User: The target is a DUF2173 family protein, with this sequence: MANLDKLLQIKGVFAAGEFSDDGKLVAYKGDITEEEAAMAAEMCAANNAMAKMQADGYTAFSGKEWTPLVGWALTGPKYSVCVVGNVGVFVKNDEVSFNEVFKALREEAGK

The starting minibinder is: SDPDLADIIDEAIEEAAAEVGPDDDVAVTVLIDLPPEESDYYVAAYVFFRGGRPVFVNLLIFERN

Predicted starting complex, target first:
Amino acid sequence: MANLDKLLQIKGVFAAGEFSDDGKLVAYKGDITEEEAAMAAEMCAANNAMAKMQADGYTAFSGKEWTPLVGWALTGPKYSVCVVGNVGVFVKNDEVSFNEVFKALREEAGK
Amino acid sequence: SDPDLADIIDEAIEEAAAEVGPDDDVAVTVLIDLPPEESDYYVAAYVFFRGGRPVFVNLLIFERN
Repeated sequence: MANLDKLLQIKGVFAAGEFSDDGKLVAYKGDITEEEAAMAAEMCAANNAMAKMQADGYTAFSGKEWTPLVGWALTGPKYSVCVVGNVGVFVKNDEVSFNEVFKALREEAGK
Repeated sequence: SDPDLADIIDEAIEEAAAEVGPDDDVAVTVLIDLPPEESDYYVAAYVFFRGGRPVFVNLLIFERN
């Protein structure tokens, strides 16, 4: 299971969560409500599925091999969600290092 | 060392914006094949515009073989 407390220690991260492949909330911590975390779990699982389909499609149509998805970010004006596998975080754009966040997410998702 | 992902997001927005008019509500896909010596990643970005302004980016990161 991912260490959500470790993710929350990263500058700019204000919430962290883990979700199942079918979008069920497994665990969450930070400055979000359980209802918000459950909605995020559904949306993140859906975006994982979309990203996988696009990787497969690009490989099929381009003649170029697209490698496995590492992860993704969904970036608004002030906040972002970042996901690797089944682990995600909410971050403040003006405080975060995205590279640090993805490195940490890769470590936790591999557990 | 890997390029700053924040810079990649800004680059994607700038590239997408070149195709967008001042009042367009559109999404633009940008594919960024970072130089192999600078990154182990490919990036696809979906930049969403409302009223010609970027409001939202979905950045997908893929591992280079």

Advisor: Every structure and binding outcome discussed here is a computational prediction, not a measurement.

User: The first trial makes the binder replacements T29->L and N65->R. Predict the consequence for target engagement.

Advisor: Probably little change, so the starting design remains the parent sequence. On strand 1, L29 rests against target Y58, which threonine only grazes. In the terminal loop, R65 trades asparagine's hydrogen bond to target E65 for packing against it.

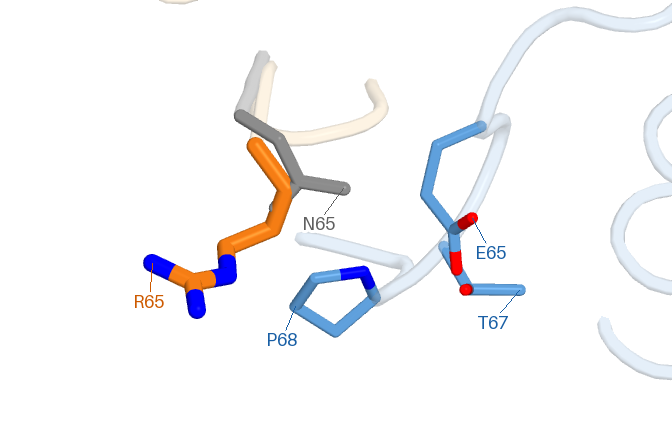
N65->R near target E65, T67 and P68, with the old side chain gray, the new one orange and target residues blue. Dashes in these pictures mark polar contacts in a single prediction; the text goes by what most predictions agree on, which may be fewer bonds.

User: Do L59->H and F62->M leave the target bound more firmly than the parent sequence does?

Advisor: No, less firmly, the predictions say. On the parent's strand 3, L59 pairs its backbone with target A73, and F62 nestles against target A55, W66 and L69. The variant cannot be placed reliably. Losing the aromatic ring may matter, but either replacement could be responsible.

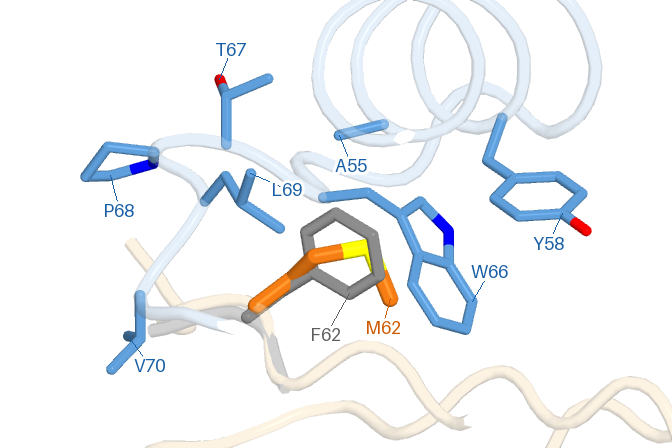
F62->M among target A55, Y58, W66 and L69.

User: Would V57->L with E63->T help or hurt the interaction?

Advisor: They are predicted to hurt. On strand 3, V57 and E63 make backbone hydrogen bonds to target T75 and P68, respectively, and E63 forms a salt bridge with target R106. No dependable pose emerges for the variant, though neutral threonine could not keep that charge pairing.

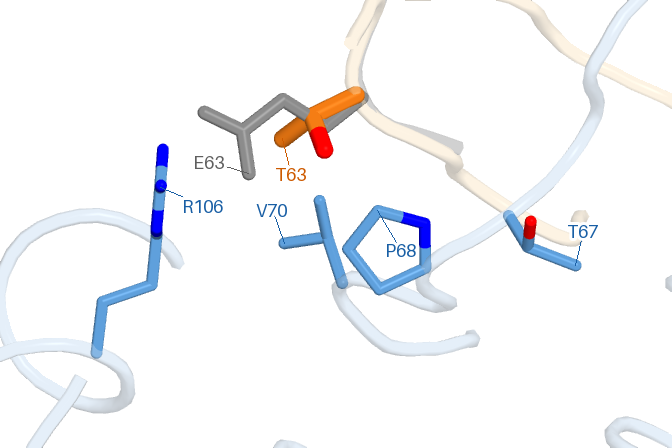
E63->T beside target P68, V70 and R106.

User: Predict what P3->L and Y41->K do to engagement.

Advisor: Engagement is expected to weaken. Loop position 3 keeps its backbone hydrogen bond to target N99, although binder L5 loses its hold there. On strand 2, Y41 lies against target V70 and hydrogen-bonds to target R106. Lysine gives up both contacts and puts a positive charge near that arginine, which suggests repulsion.

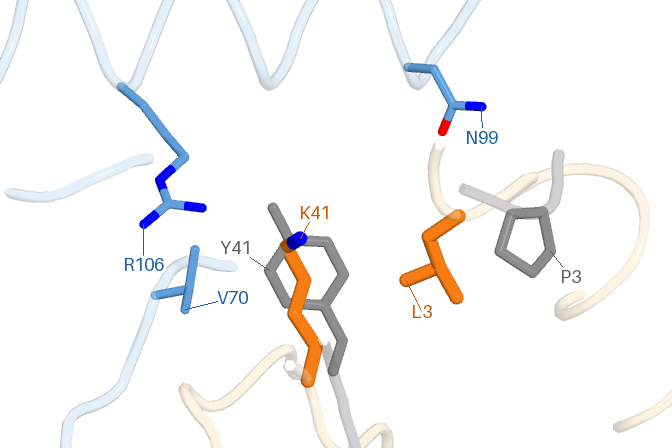
Y41->K and P3->L with target V70, N99 and R106.

User: I'm curious whether L60->E leaves the target more firmly bound.

Advisor: Yes, more firmly as modelled, and it joins the parent sequence. L60, on strand 3, touches target A51 and W72. Glutamate keeps the A51 contact and adds a hydrogen bond to target Y58, while binder L31 gains contact with target F61. The tyrosine's hydroxyl plausibly makes this spot suit a hydrogen-bond acceptor.

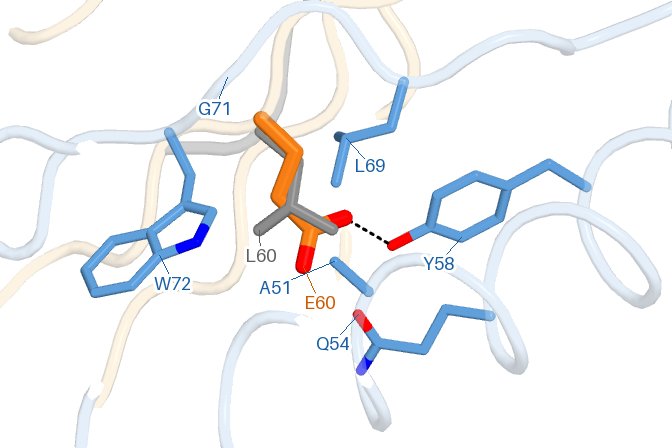
L60->E among target A51, Q54, Y58 and W72.

User: Would V55->P help or hurt?

Advisor: Hurt, by the predictions. Both side chains only skim the target, but nearby binder F56 shifts from target L74 to G76 and P77, and binder E60 loses its bond to target Y58. Proline restricts the backbone and lacks an amide hydrogen, so it may distort strand 3.

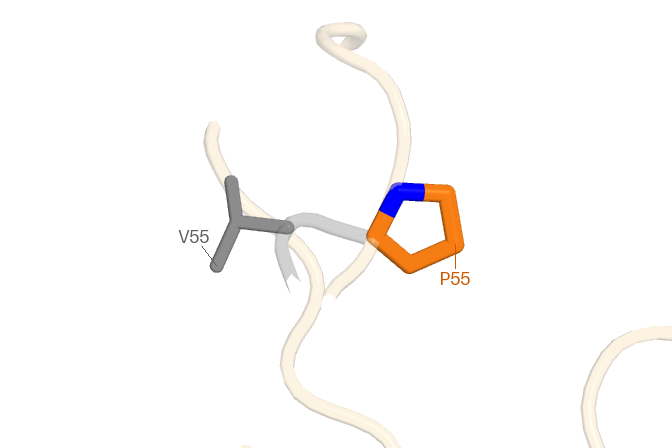
V55->P, with no target residue close enough to be drawn.

User: What consequence do you predict for L5->D?

Advisor: Much weaker predicted engagement. L5, on helix 1, sits against target F98, N99 and F102, and its backbone hydrogen-bonds to N99. The variant has no trustworthy pose, but a short, charged side chain is probably a poor partner for those aromatic rings.

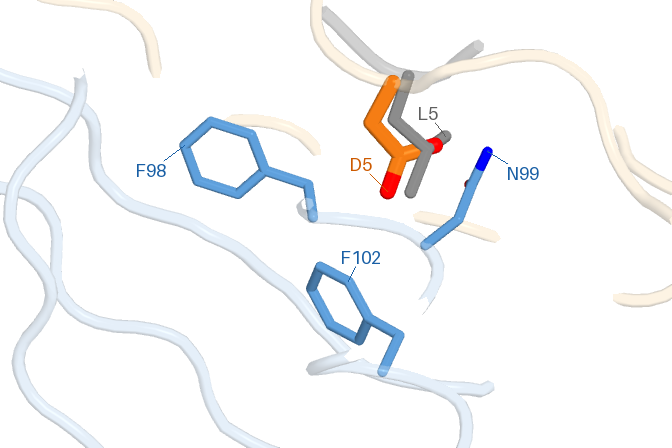
L5->D beside target F98, N99 and F102.

User: Is the target held more firmly with E60->N and E63->I?

Advisor: No, far less firmly in the predictions. The parent's E60 bonds to target Y58, while E63 contacts target P68 and V70 and pairs with R106. Both negative charges disappear together and the variant's placement is uncertain, so their separate costs are unknown.

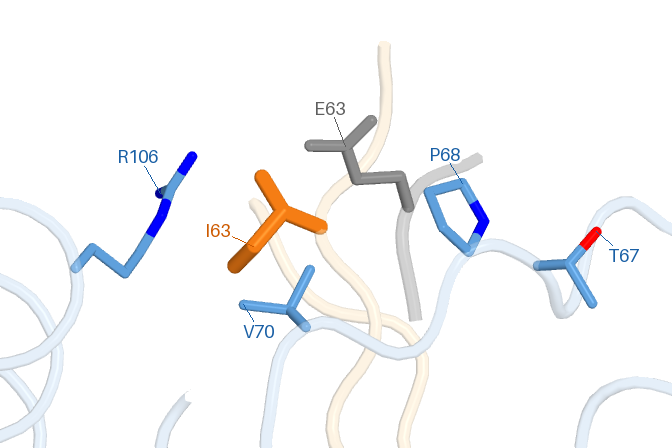
E63->I near target P68, V70 and R106.

User: Would V57->S and N65->Y help or hurt?

Advisor: They are expected to hurt greatly. In the parent, V57 pairs with the backbone of target T75, and N65 hydrogen-bonds to that of target T67. Serine favors strands less than valine does, and tyrosine is much bulkier than asparagine, but without a reliable pose these are only possible causes.

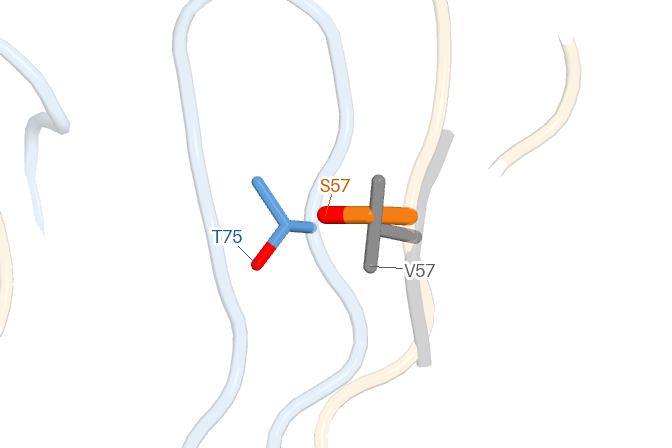
V57->S next to target T75.

User: Predict the effect of N58->H on engagement.

Advisor: Probably weaker, as computed. N58, on strand 3, leans on target L74. Histidine keeps that contact, reaches target W72 and hydrogen-bonds to target N47. However, binder E60 loses its bond to target Y58 and binder E63 its packing against target V70, which may outweigh the local gains.

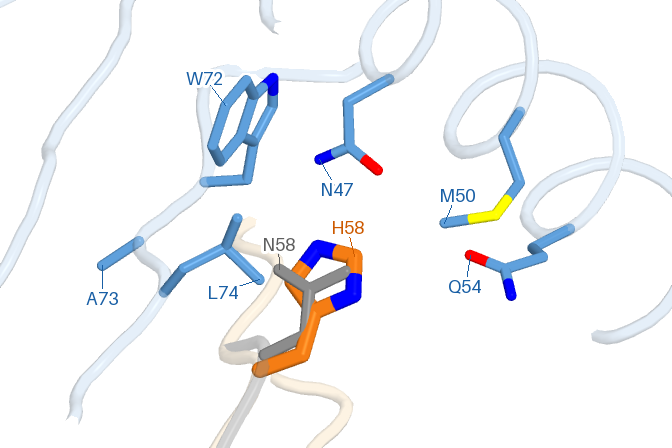
N58->H among target N47, W72 and L74.

User: Do D2->Y and N58->T give a firmer hold than the parent sequence?

Advisor: No, the predicted hold is far looser. In the opening loop, Y2 settles against target N99 and F102, whereas aspartate hardly reaches N99. Yet T58 only brushes target L74, binder L5 stops packing against target N99, and the bond from E60 to target Y58 goes. The trial does not separate the two replacements.

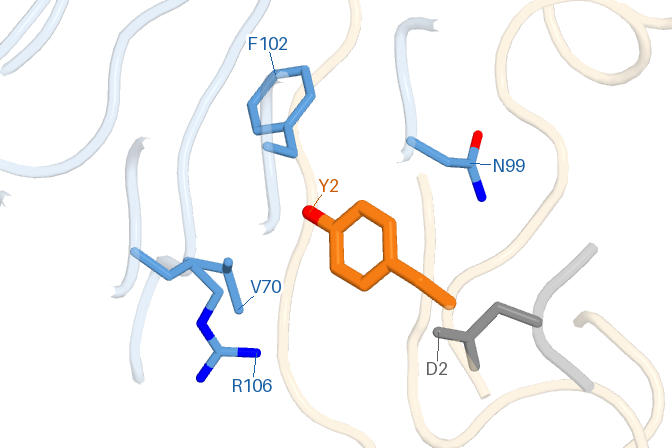
D2->Y with target V70, N99, F102 and R106.

User: Would D4->N and I9->N help or hurt?

Advisor: Neither, really, in the predictions, so the parent sequence stays. Loop residue D4 has little contact, while N4 bonds to the backbone of target D94. On helix 1, position 9 swaps packing against target F98 for a hydrogen bond to target T75. Binder L5 also loses F98, so new polar contacts may just offset lost packing.

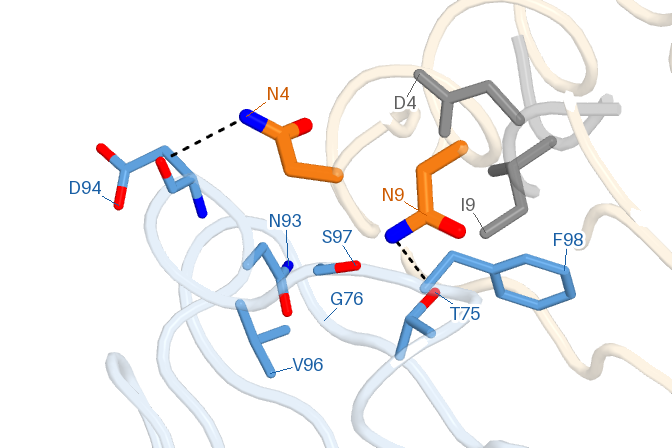
I9->N and D4->N near target T75, D94 and F98.

User: Predict the consequence of I61->R with F62->I.

Advisor: Far weaker engagement is expected. The parent's I61 pairs its backbone with target V70 and G71 and packs against V70 and F102, while F62 fits among target A55, Y58, W66 and L69. The variant finds no convincing pose. Adding a charge and removing a ring could each disrupt this largely hydrophobic stretch.

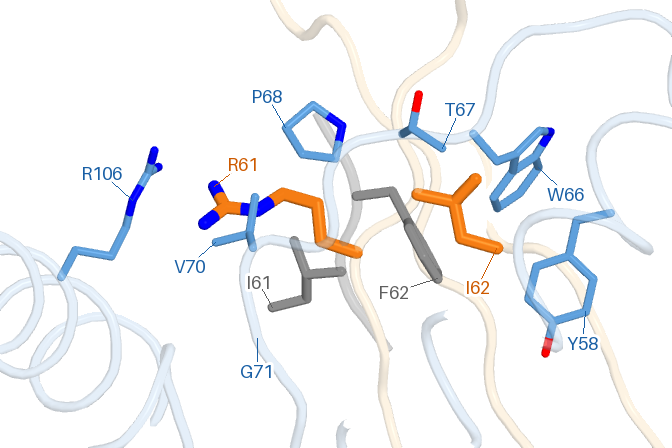
F62->I and I61->R, laid onto the earlier design's pose, near target Y58, W66, V70 and R106.

User: I'm curious whether A6->R and V43->Y leave the target bound more firmly.

Advisor: Yes, far more firmly by prediction, and both enter the parent sequence. On helix 1, A6 scarcely reaches target F98, whereas the long arginine lies against it and hydrogen-bonds to the backbone of target N93 and V96. Position 43, on strand 2, only grazes target W66 before and after. The contacts point to R6, but no variant tests it alone.

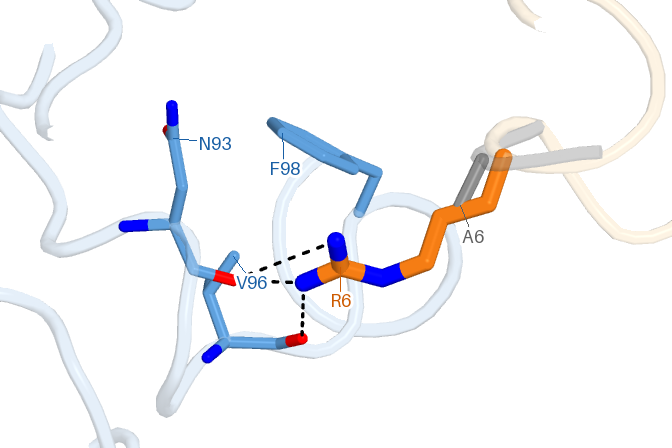
A6->R beside target N93, V96 and F98.

User: Would L31->V help or hurt the interaction?

Advisor: Hurt, as modelled. L31, on strand 1, spans target Y58 and W66, but valine reaches only W66, and binder E60 loses its bond to Y58. Leucine's extra length seems to help secure this patch.

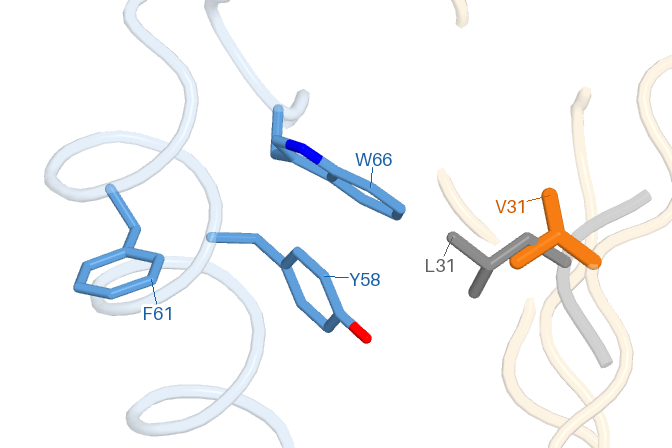
L31->V near target Y58, F61 and W66.

User: Predict how Y42->R and Y46->T affect engagement.

Advisor: Stronger engagement is predicted, and both pass into the parent sequence. On strand 2, Y42 rests on target K64 and W66; arginine keeps W66 and hydrogen-bonds to the backbone of target E65. T46 gives up tyrosine's hydrogen bonds to target Q54 and Y58, while binder T29 now packs against Y58. The new contacts may compensate, but neither replacement can be credited alone.

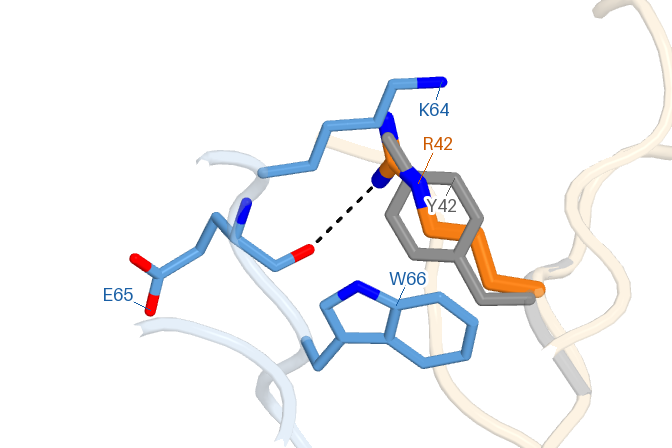
Y42->R beside target K64, E65 and W66.

User: Do D4->H and I61->L leave the target more firmly bound?

Advisor: No, less firmly in the predictions, so neither is kept. Position 4 still only skims target N99. L61 retains the backbone pairing and the contact with target F102, but loses the packing against target V70. Isoleucine's branching may fit better, though a cost from H4 cannot be excluded.

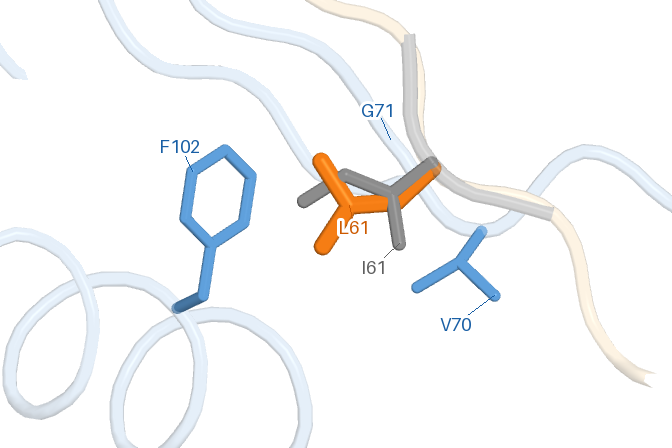
I61->L with target V70, G71 and F102.

User: Which design ranks best overall, and what does this target want from a binder?

Advisor: The best carries A6->R, Y42->R, V43->Y, Y46->T and L60->E. It ranks far above the start in predicted binding, with a confidently modelled interface. Its sequence is: SDPDLRDIIDEAIEEAAAEVGPDDDVAVTVLIDLPPEESDYRYAATVFFRGGRPVFVNLEIFERN

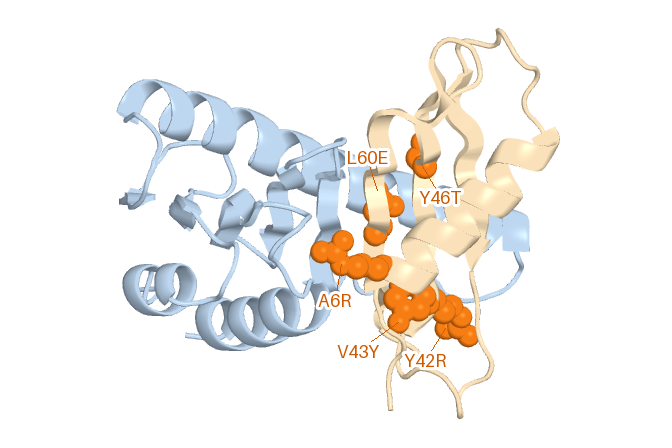
The whole final complex, with the target pale blue, the binder pale orange and side chains that differ from the start as orange spheres.

The predictions favor a binder strand that pairs its backbone with the target through positions 57, 59, 61 and 63. Along it, they favor hydrophobic I61 against target V70 and F102, aromatic F62 beside target W66, and glutamates at 60 and 63 to meet target Y58 and R106.

On the binder's helix, they favor hydrophobic L5 against target F98 and F102. On the other strands, L31 has the length to span target Y58 and W66, and Y41 offers a ring to target V70 and a hydrogen bond to R106. Arginines at 6 and 42 reach the target's backbone, though each is favored only in combination, with Y43 and T46 respectively.

The predictions disfavor aspartate at 5, proline at 55, histidine at 58 and a shorter side chain at 31. Paired replacements also suggest avoiding positive charge at 41 or 61 and keeping the acid at 63. Several poorer variants gain contacts while losing the bond from binder E60 to target Y58, so a new contact appears worthwhile mainly when the central interactions survive.